# A helical minibinder against a Glycomyces PE domain

A histidine stood out among the leucines, isoleucines and phenylalanines of this binding site. It belonged to the target, a PE domain-containing protein from Glycomyces, possibly represented here by a single domain. Every structure and outcome that follows was computed, so the binding described is a prediction and was never measured.

The target sequence: MSELQIDPDQLDKAGTGIEGASEQLAQALEEFRATIEGIGDAAGGDEIGGLIGDAHQLIYESAMETFEDAVQSLADAGFDVRDFGVQHQAADDAIAKLFAGLQGEIGGGS

The starting binder, 79 residues long: SSDSEDSSEDAVEKFFKKDKKIIKLIILIKPLLNALLKLLAIIENPDDDDDDAPEEAAELAEEIEDLVEEAIDAIKEIS

In silico complex, binder last:
């Protein structure tokens, strides 16, 4: 028997806060993307610059994808907090995959 | 003439600035994902042994909101 006295409005407020925060984070990421891409591609002229630029772009794209997936997982988690106990297993699995991807990217273990 | 009016400068210097920004972004994401995993573990599996799970979930959600606000500020500073 659950005797927990948590107010359902407390969970609703917390989930709504995460959803709002995820939206603000997405906007900040888009500003970051615009800044990075606005700096321009200065490495394209010579052979060594081309190789370094390609490696840098791959790391950048992987990092942005990971962060964008984290933003989506935040939004999903906020929704699941509001609807506590419902279908958040899918979001949990997505976050676990993001974490494993970060470990593989850092450790080079993929 | 460059693609950007400000960007006739040293190509190597631009590369370093992009690289520093990208590395700082990568560092920001890990504590956020860790907090998310804790929250979802509590929500998905409110253990019979943890009578405080709903309150812990609400507190973690507020901590995550704070972490996101800090990440937003850091991203804007990096940008």
């Amino acid at each position: 028997m659950s005797e927990l006295q948590i107010d359902p409005d407390q969970l609703d407020k917390a989930g709504t806060g995460i959803e709002g925060a995820s939206e603000q984070l997405a906007q900040a990421l888009e500003e970051f993307r615009a800044t990075i891409e606005g700096i321009g591609d200065a490495a394209g002229g010579d052979e060594i610059g081309g190789l370094i630029g390609d490696a840098h772009q791959l790391i950048y794209e992987s990092a942005m994808e990971t962060f964008e997936d984290a933003v989506q997982s935040l939004a999903d988690a906020g929704f699941d907090v509001r609807d506590f106990g419902v279908q958040h297993q899918a979001a949990d699995d997505a976050i676990a995959k993001l974490f494993a991807g970060l470990q593989g990217e850092i450790g080079g273990g993929s | 003439s460059s693609d950007s009016e400000d960007s006739s400068e040293d190509a190597v210097e631009k590369f370093f600035k992009k690289d520093k920004k990208i590395i700082k972004l990568i560092i920001l994401i890990k504590p956020l994902l860790n907090a998310l995993l804790k929250l979802l573990a509590i929500i998905e599996n409110p253990d019979d042994d943890d009578d405080d799970a709903p309150e812990e979930a609400a507190e973690l959600a507020e901590e995550i909101e704070d972490l996101v606000e800090e990440a937003i500020d850091a991203i804007k500073e990096i940008s």

The binder laid two helices along the target. The first ran from that histidine, H56, past the target's F67 and L74 to V81 and F84. The second returned by the target's A14, A21 and F32. Each trial mutated the parent sequence, meaning the best design up to that point.

## The second helix and its neighbours

Trial 1 combined E55->H, I72->M and I75->T, and came out far behind in the prediction. Binder E55 had only grazed the target's I6, but I72 had rested against target Q24, L25 and A28, and I75 against A28 and F32. The variant had no reliable placement. A polar threonine may have suited that greasy patch poorly, though no mutation was tested alone.

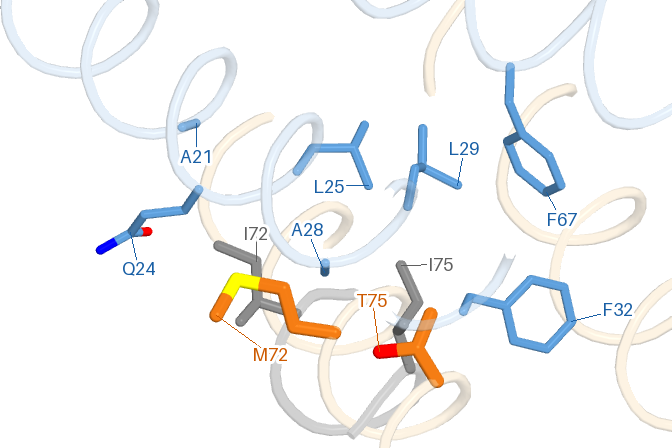
I72->M and I75->T near target Q24, L25, A28 and F32, with old side chains in gray, new ones in orange and target residues in blue. Throughout, dashed lines are the polar contacts of just the one model drawn; a bond that most other predictions lack is treated as absent in the text.

With L39->V, D51->Q and I72->M in trial 2, computed binding again fell steeply. Binder L39 had touched target V81, while D51 lay in a loop with no lasting partner. No trustworthy complex emerged. Both trials shared the methionine, which made it a suspect without establishing its guilt.

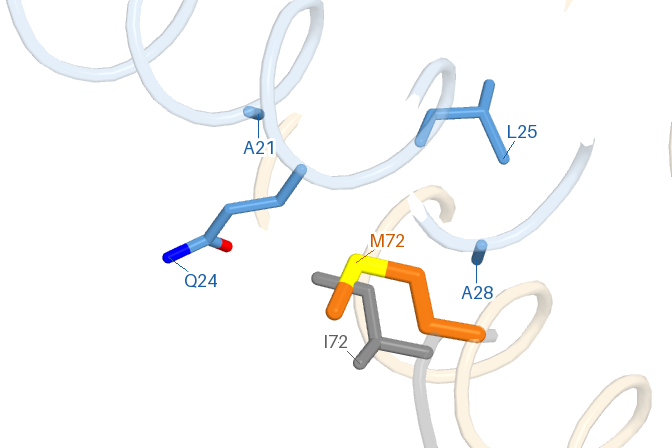
I72->M beside target A21, Q24, L25 and A28.

Trial 3 made one mutation, V68->Y, which was predicted to be very harmful. The valine had fitted against the target's A21 and L74, and with tyrosine the binder found no convincing position. The space probably could not hold an aromatic ring.

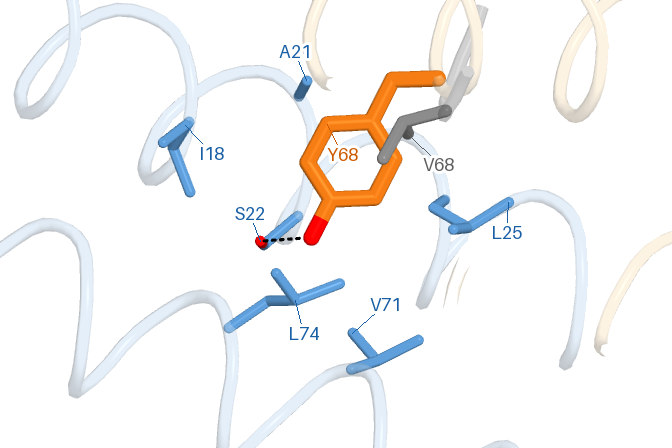
V68->Y among target I18, A21, L25 and L74.

## The two ends of the site

In trial 4, K18->Q came out ahead in the prediction. The lysine, on the first helix, had lain against target I36, I39 and H56 and hydrogen-bonded to the backbone of G40. Glutamine kept the side-chain contacts and lost that bond. Nearby, binder F15 gained target A43, and D19 and I22 reached target I59, while K21 let go of target I36 and I39. A neutral side chain may have settled more easily beside these hydrophobic residues. Q18 entered the parent sequence.

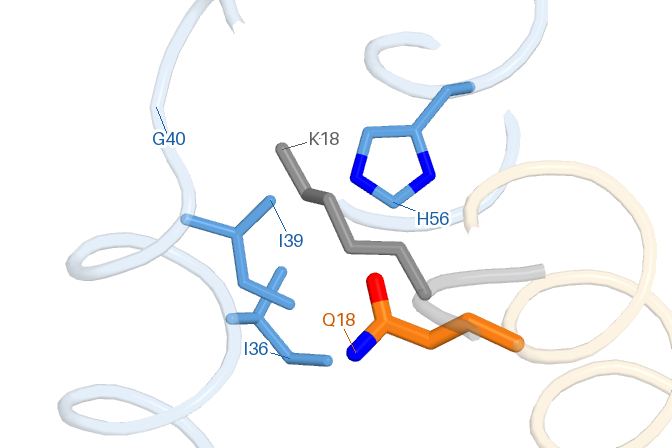
K18->Q with target I36, I39, G40 and H56.

Trial 5 brought together I43->W, V68->G and A71->Y, and was predicted to bind far worse. Binder I43 had met target D80, V81 and F84, and A71 had just brushed target L25. The variant could not be placed with confidence. Either new ring could have crowded the interface, and glycine removed the side chain that had met target A21 and L74.

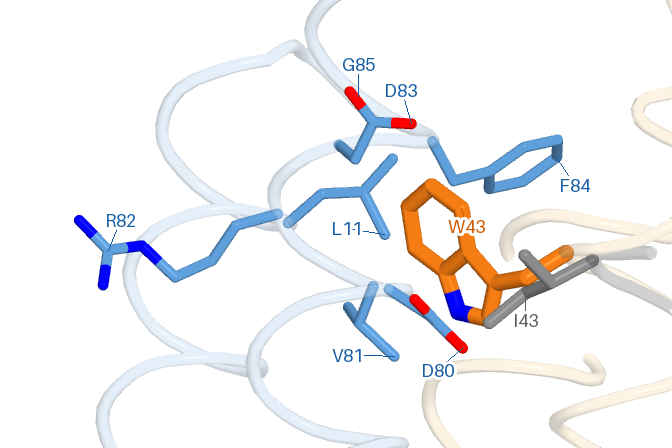
I43->W, laid onto the earlier design's pose, near target D80, V81 and F84.

Computed binding went up with A58->I in trial 6. On the second helix, alanine had scarcely reached the target's I6 and Q10. Isoleucine made proper contact with both and added L11, apparently filling spare room with hydrophobic surface. The parent sequence now carried Q18 and I58.

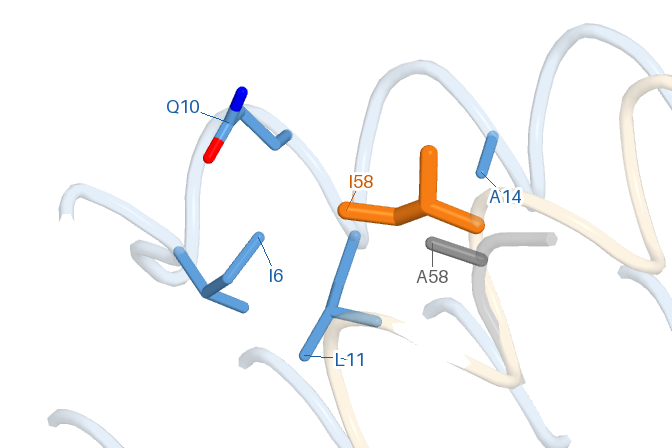
A58->I facing target I6, Q10, L11 and A14.

## Along the first helix

L25->W, in trial 7, was predicted to bind much worse. The binder's leucine had leaned on target F67, and tryptophan touched both F67 and L29. The added contact brought no benefit, perhaps because so large a ring strained the fit between the helices.

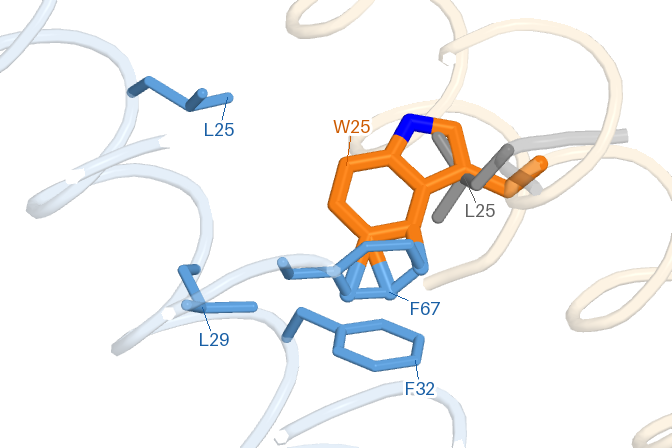
L25->W among target L25, L29, F32 and F67.

Trial 8 tried L25->I, L39->I and P46->I, a set predicted to be harmless. Binder position 25 kept target F67 and added F32, position 39 stayed on V81, and the new loop isoleucine reached F84. Binder K14 gained a salt bridge to target E37, but I75 and I78 lost target F32. Gains and losses may have cancelled, and the parent sequence stayed.

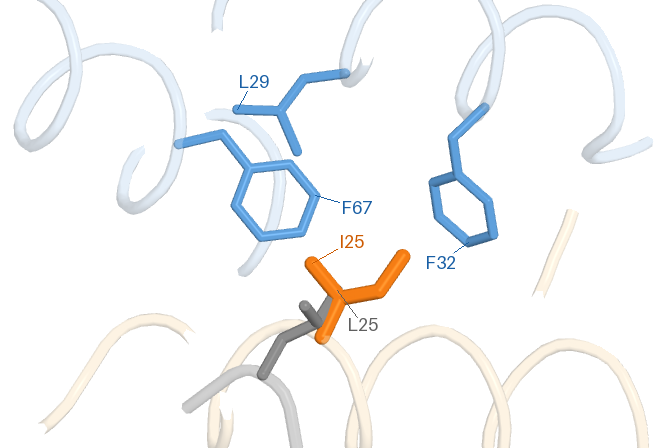
L25->I next to target L29, F32 and F67.

In trial 9, Q18->Y, D19->N and L33->A sent computed binding sharply down. Tyrosine extended position 18 from target I36 to T35 and I39 as well, and asparagine preserved the aspartate's hydrogen bond to H56. Alanine lost the leucine's contact with target A70. That gap, the bulky ring or the lost charge could each have contributed.

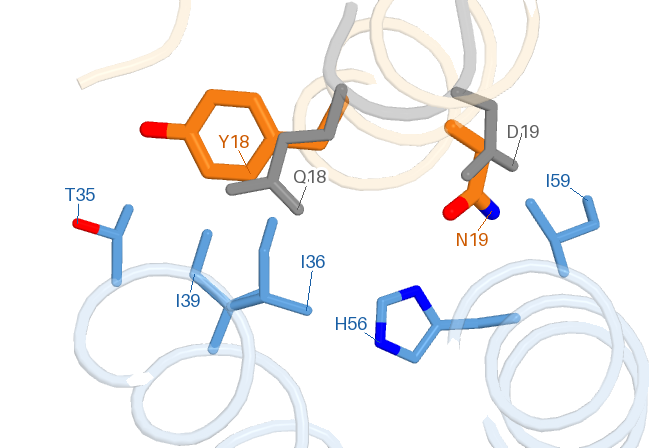
Q18->Y and D19->N with target T35, I36, I39, H56 and I59.

L36->I left the prediction about level in trial 10. Both side chains lay against target S73 and L74, so this spot seemed to accept either shape of the same hydrophobic bulk. The mutation was not kept.

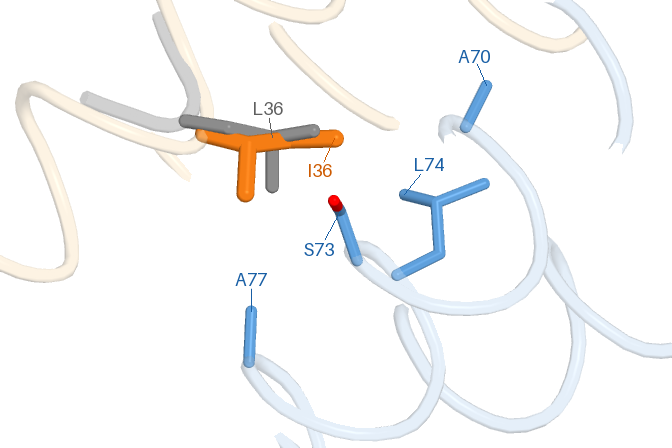
L36->I beside target A70, S73, L74 and A77.

## Around the start of the second helix

Trial 11, with P54->A, E65->Q and I72->F, came out behind in the prediction. The binder's proline had touched target I6, L11 and F84, and alanine no longer reached F84. Position 65 stayed against target G17, while phenylalanine at 72 kept target Q24 and A28 but lost L25. Either lost hydrophobic contact might have accounted for the decline.

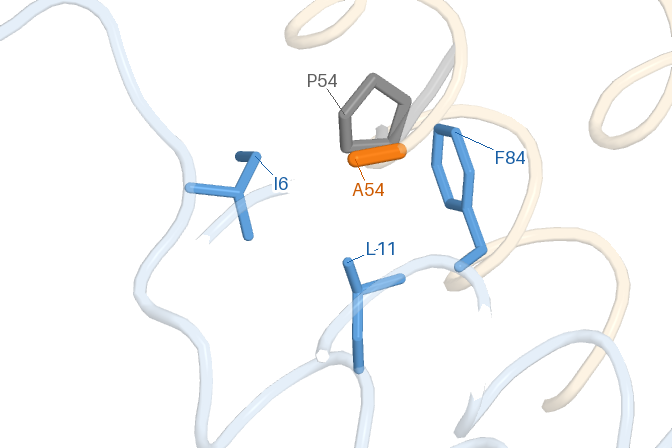
P54->A near target I6, L11 and F84.

The mutations of trial 12, L32->R, E55->R and A61->G, were together predicted to be severely harmful. Binder L32 had contacted target L74, E55 had contacted I6, and A61 had sat against A14 and I18. No dependable arrangement remained. Arginine would have brought charge to a hydrophobic surface, and glycine tends to loosen a helix, but their effects could not be separated.

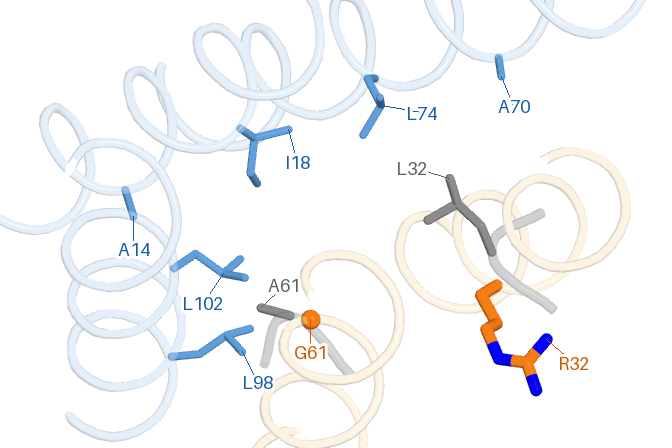
A61->G and L32->R with target A14, I18, A70 and L74.

## The histidine patch and the far helix

F15->M made little difference to computed binding in trial 13. The binder's phenylalanine had spanned target I39, A43, I52 and H56, whereas methionine touched just A43 and H56. The ring's wider reach appeared dispensable, and the parent sequence was unchanged.

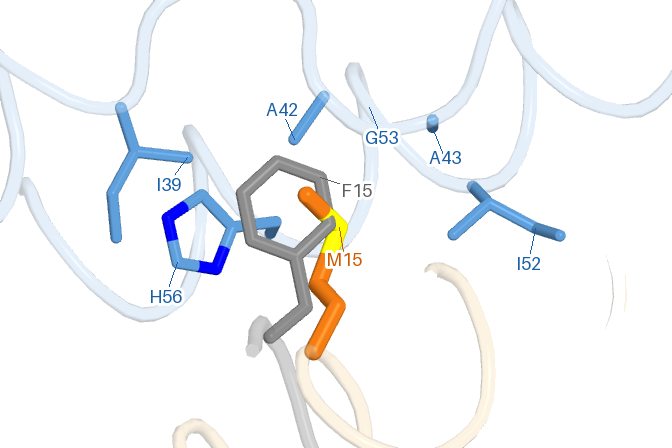
F15->M among target I39, A43, I52 and H56.

Trial 14 introduced P54->W, E65->L and I75->V, and finished well behind in the prediction. Tryptophan lost target L11, and valine lost target L29. Leucine at 65 added target I18, but binder A61 lost its own contact with that residue. Hydrophobic contact seemed to have been displaced, though no single cause could be identified.

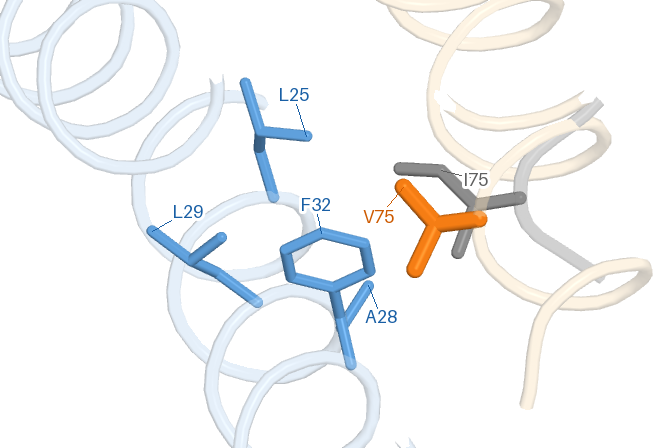
I75->V facing target L25, A28, L29 and F32.

Trial 15, carrying L33->V, E65->Q and I75->A, was predicted to bind worse. Valine fell short of target A70, glutamine stayed on G17, and alanine kept F32 while giving up A28 and L29. Binder I22 picked up target Y60. Shortening two hydrophobic side chains plausibly left the interface underfilled.

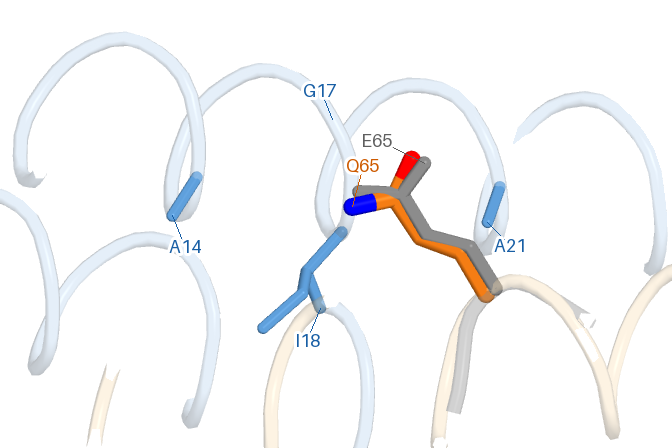
E65->Q near target A14, G17, I18 and A21.

## The edges of the interface

In trial 16, E55->N was predicted to be harmless. The glutamate had rested on target I6, while asparagine only skimmed Q5 and I6, and binder L40 lost target A77. The negative charge at this edge seemed unnecessary, but with nothing gained, E55 stayed.

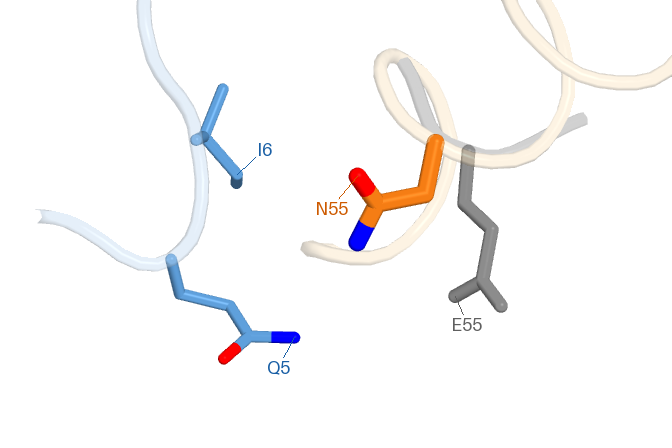
E55->N beside target Q5 and I6.

Computed binding dropped heavily with L39->Y in trial 17. The binder's leucine had lain against target V81, and the tyrosine variant yielded no credible complex. Isoleucine had been tolerated here in trial 8, suggesting that the trouble was the ring's size or its polar tip.

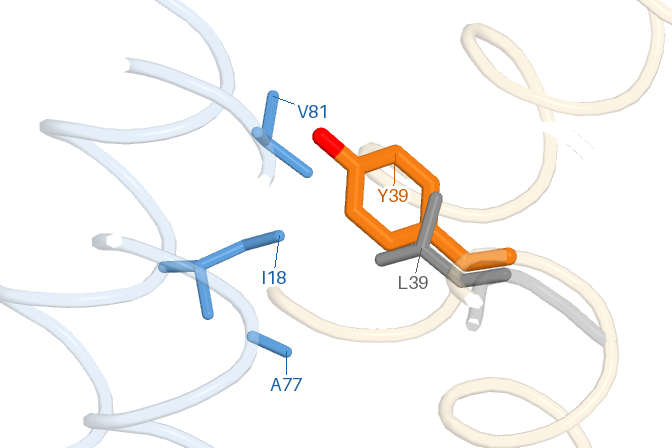
L39->Y, laid onto the earlier design's pose, near target I18, A77 and V81.

Trial 18 combined F15->D, I29->L and I78->V, and was predicted to bind far worse. Aspartate made only glancing contact with target I52 and H56 and abandoned I39 and A43. Leucine kept target F67 and added T66, valine kept F32, and binder P54 lost target L11. A short, charged side chain on a largely hydrophobic patch was a likely, though unproven, cause.

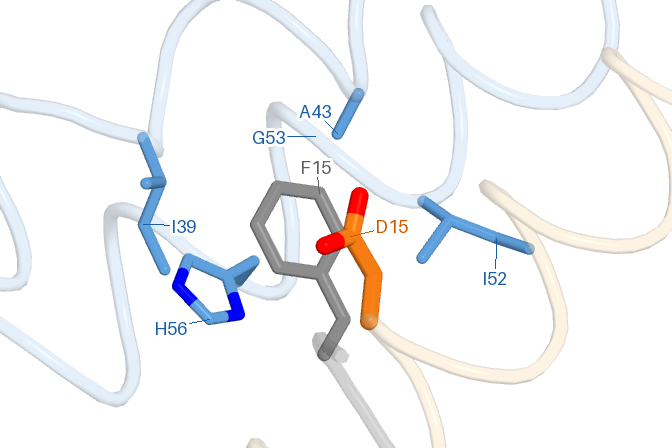
F15->D with target I39, A43, I52 and H56.

In trial 19, F15->M, L28->S and D48->P came out ahead in the prediction. Methionine retained only target H56, and binder P54 lost target L11. Positions 28 and 48 had no stable target partner before or after, so the contacts did not explain the gain. Since methionine alone had been neutral, the other mutations may have acted through the binder's own shape, perhaps with proline stiffening the loop. All three were kept.

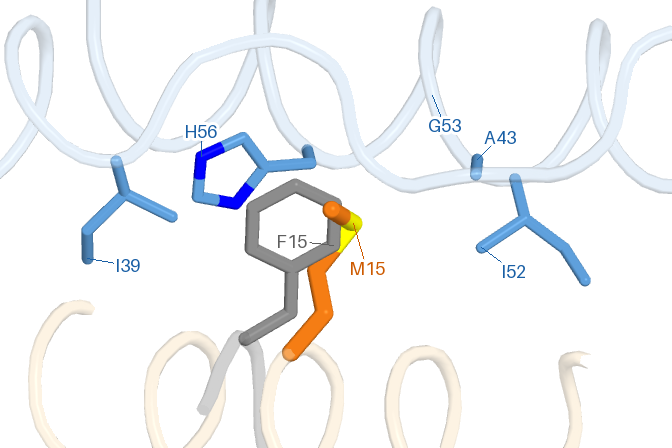
F15->M near target I39, A43, I52 and H56.

## The whole interface

That variant was the best overall, carrying F15->M, K18->Q, L28->S, D48->P and A58->I. Its modelled interface was confident, and it was predicted to bind far better than the starting design.

The final sequence: SSDSEDSSEDAVEKMFKQDKKIIKLIISIKPLLNALLKLLAIIENPDPDDDDAPEEAIELAEEIEDLVEEAIDAIKEIS

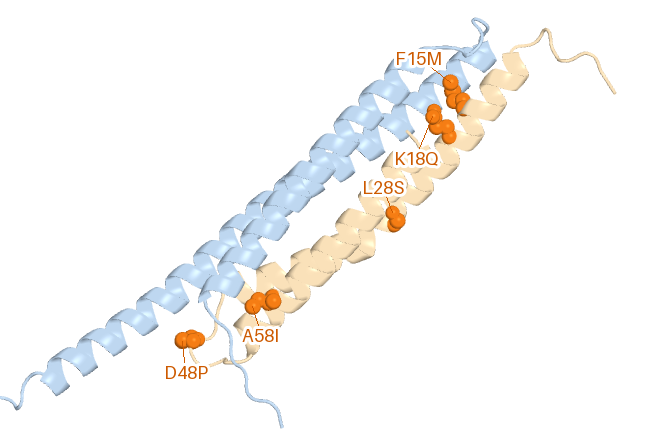
The final complex, with the target pale blue, the binder pale orange and side chains that differ from the start as orange spheres.

The predictions favored a long strip of medium-sized aliphatic side chains. On the binder's first helix, L25 and I29 met target F67, L36 met L74, and L39 and I43 met V81. On the second, V68 met target A21 and L74, while I72 and I75 covered the stretch from Q24 to F32. Isoleucine at binder position 58 was preferred to alanine against target I6, Q10 and L11.

Near the target's H56, the predictions favored glutamine over lysine at binder position 18 and accepted methionine or phenylalanine at 15. Binder D19 supplied a hydrogen bond to the histidine.

The clearest things to avoid were large aromatic rings at binder positions 25, 39 and 68, each predicted to be very harmful alone. With less certainty, because the mutations came in groups, the predictions also argued against shrinking 33, 61 or 75, replacing I72, and putting charge at 15 or 32. Overall, they favored hydrophobic side chains sized to the available space.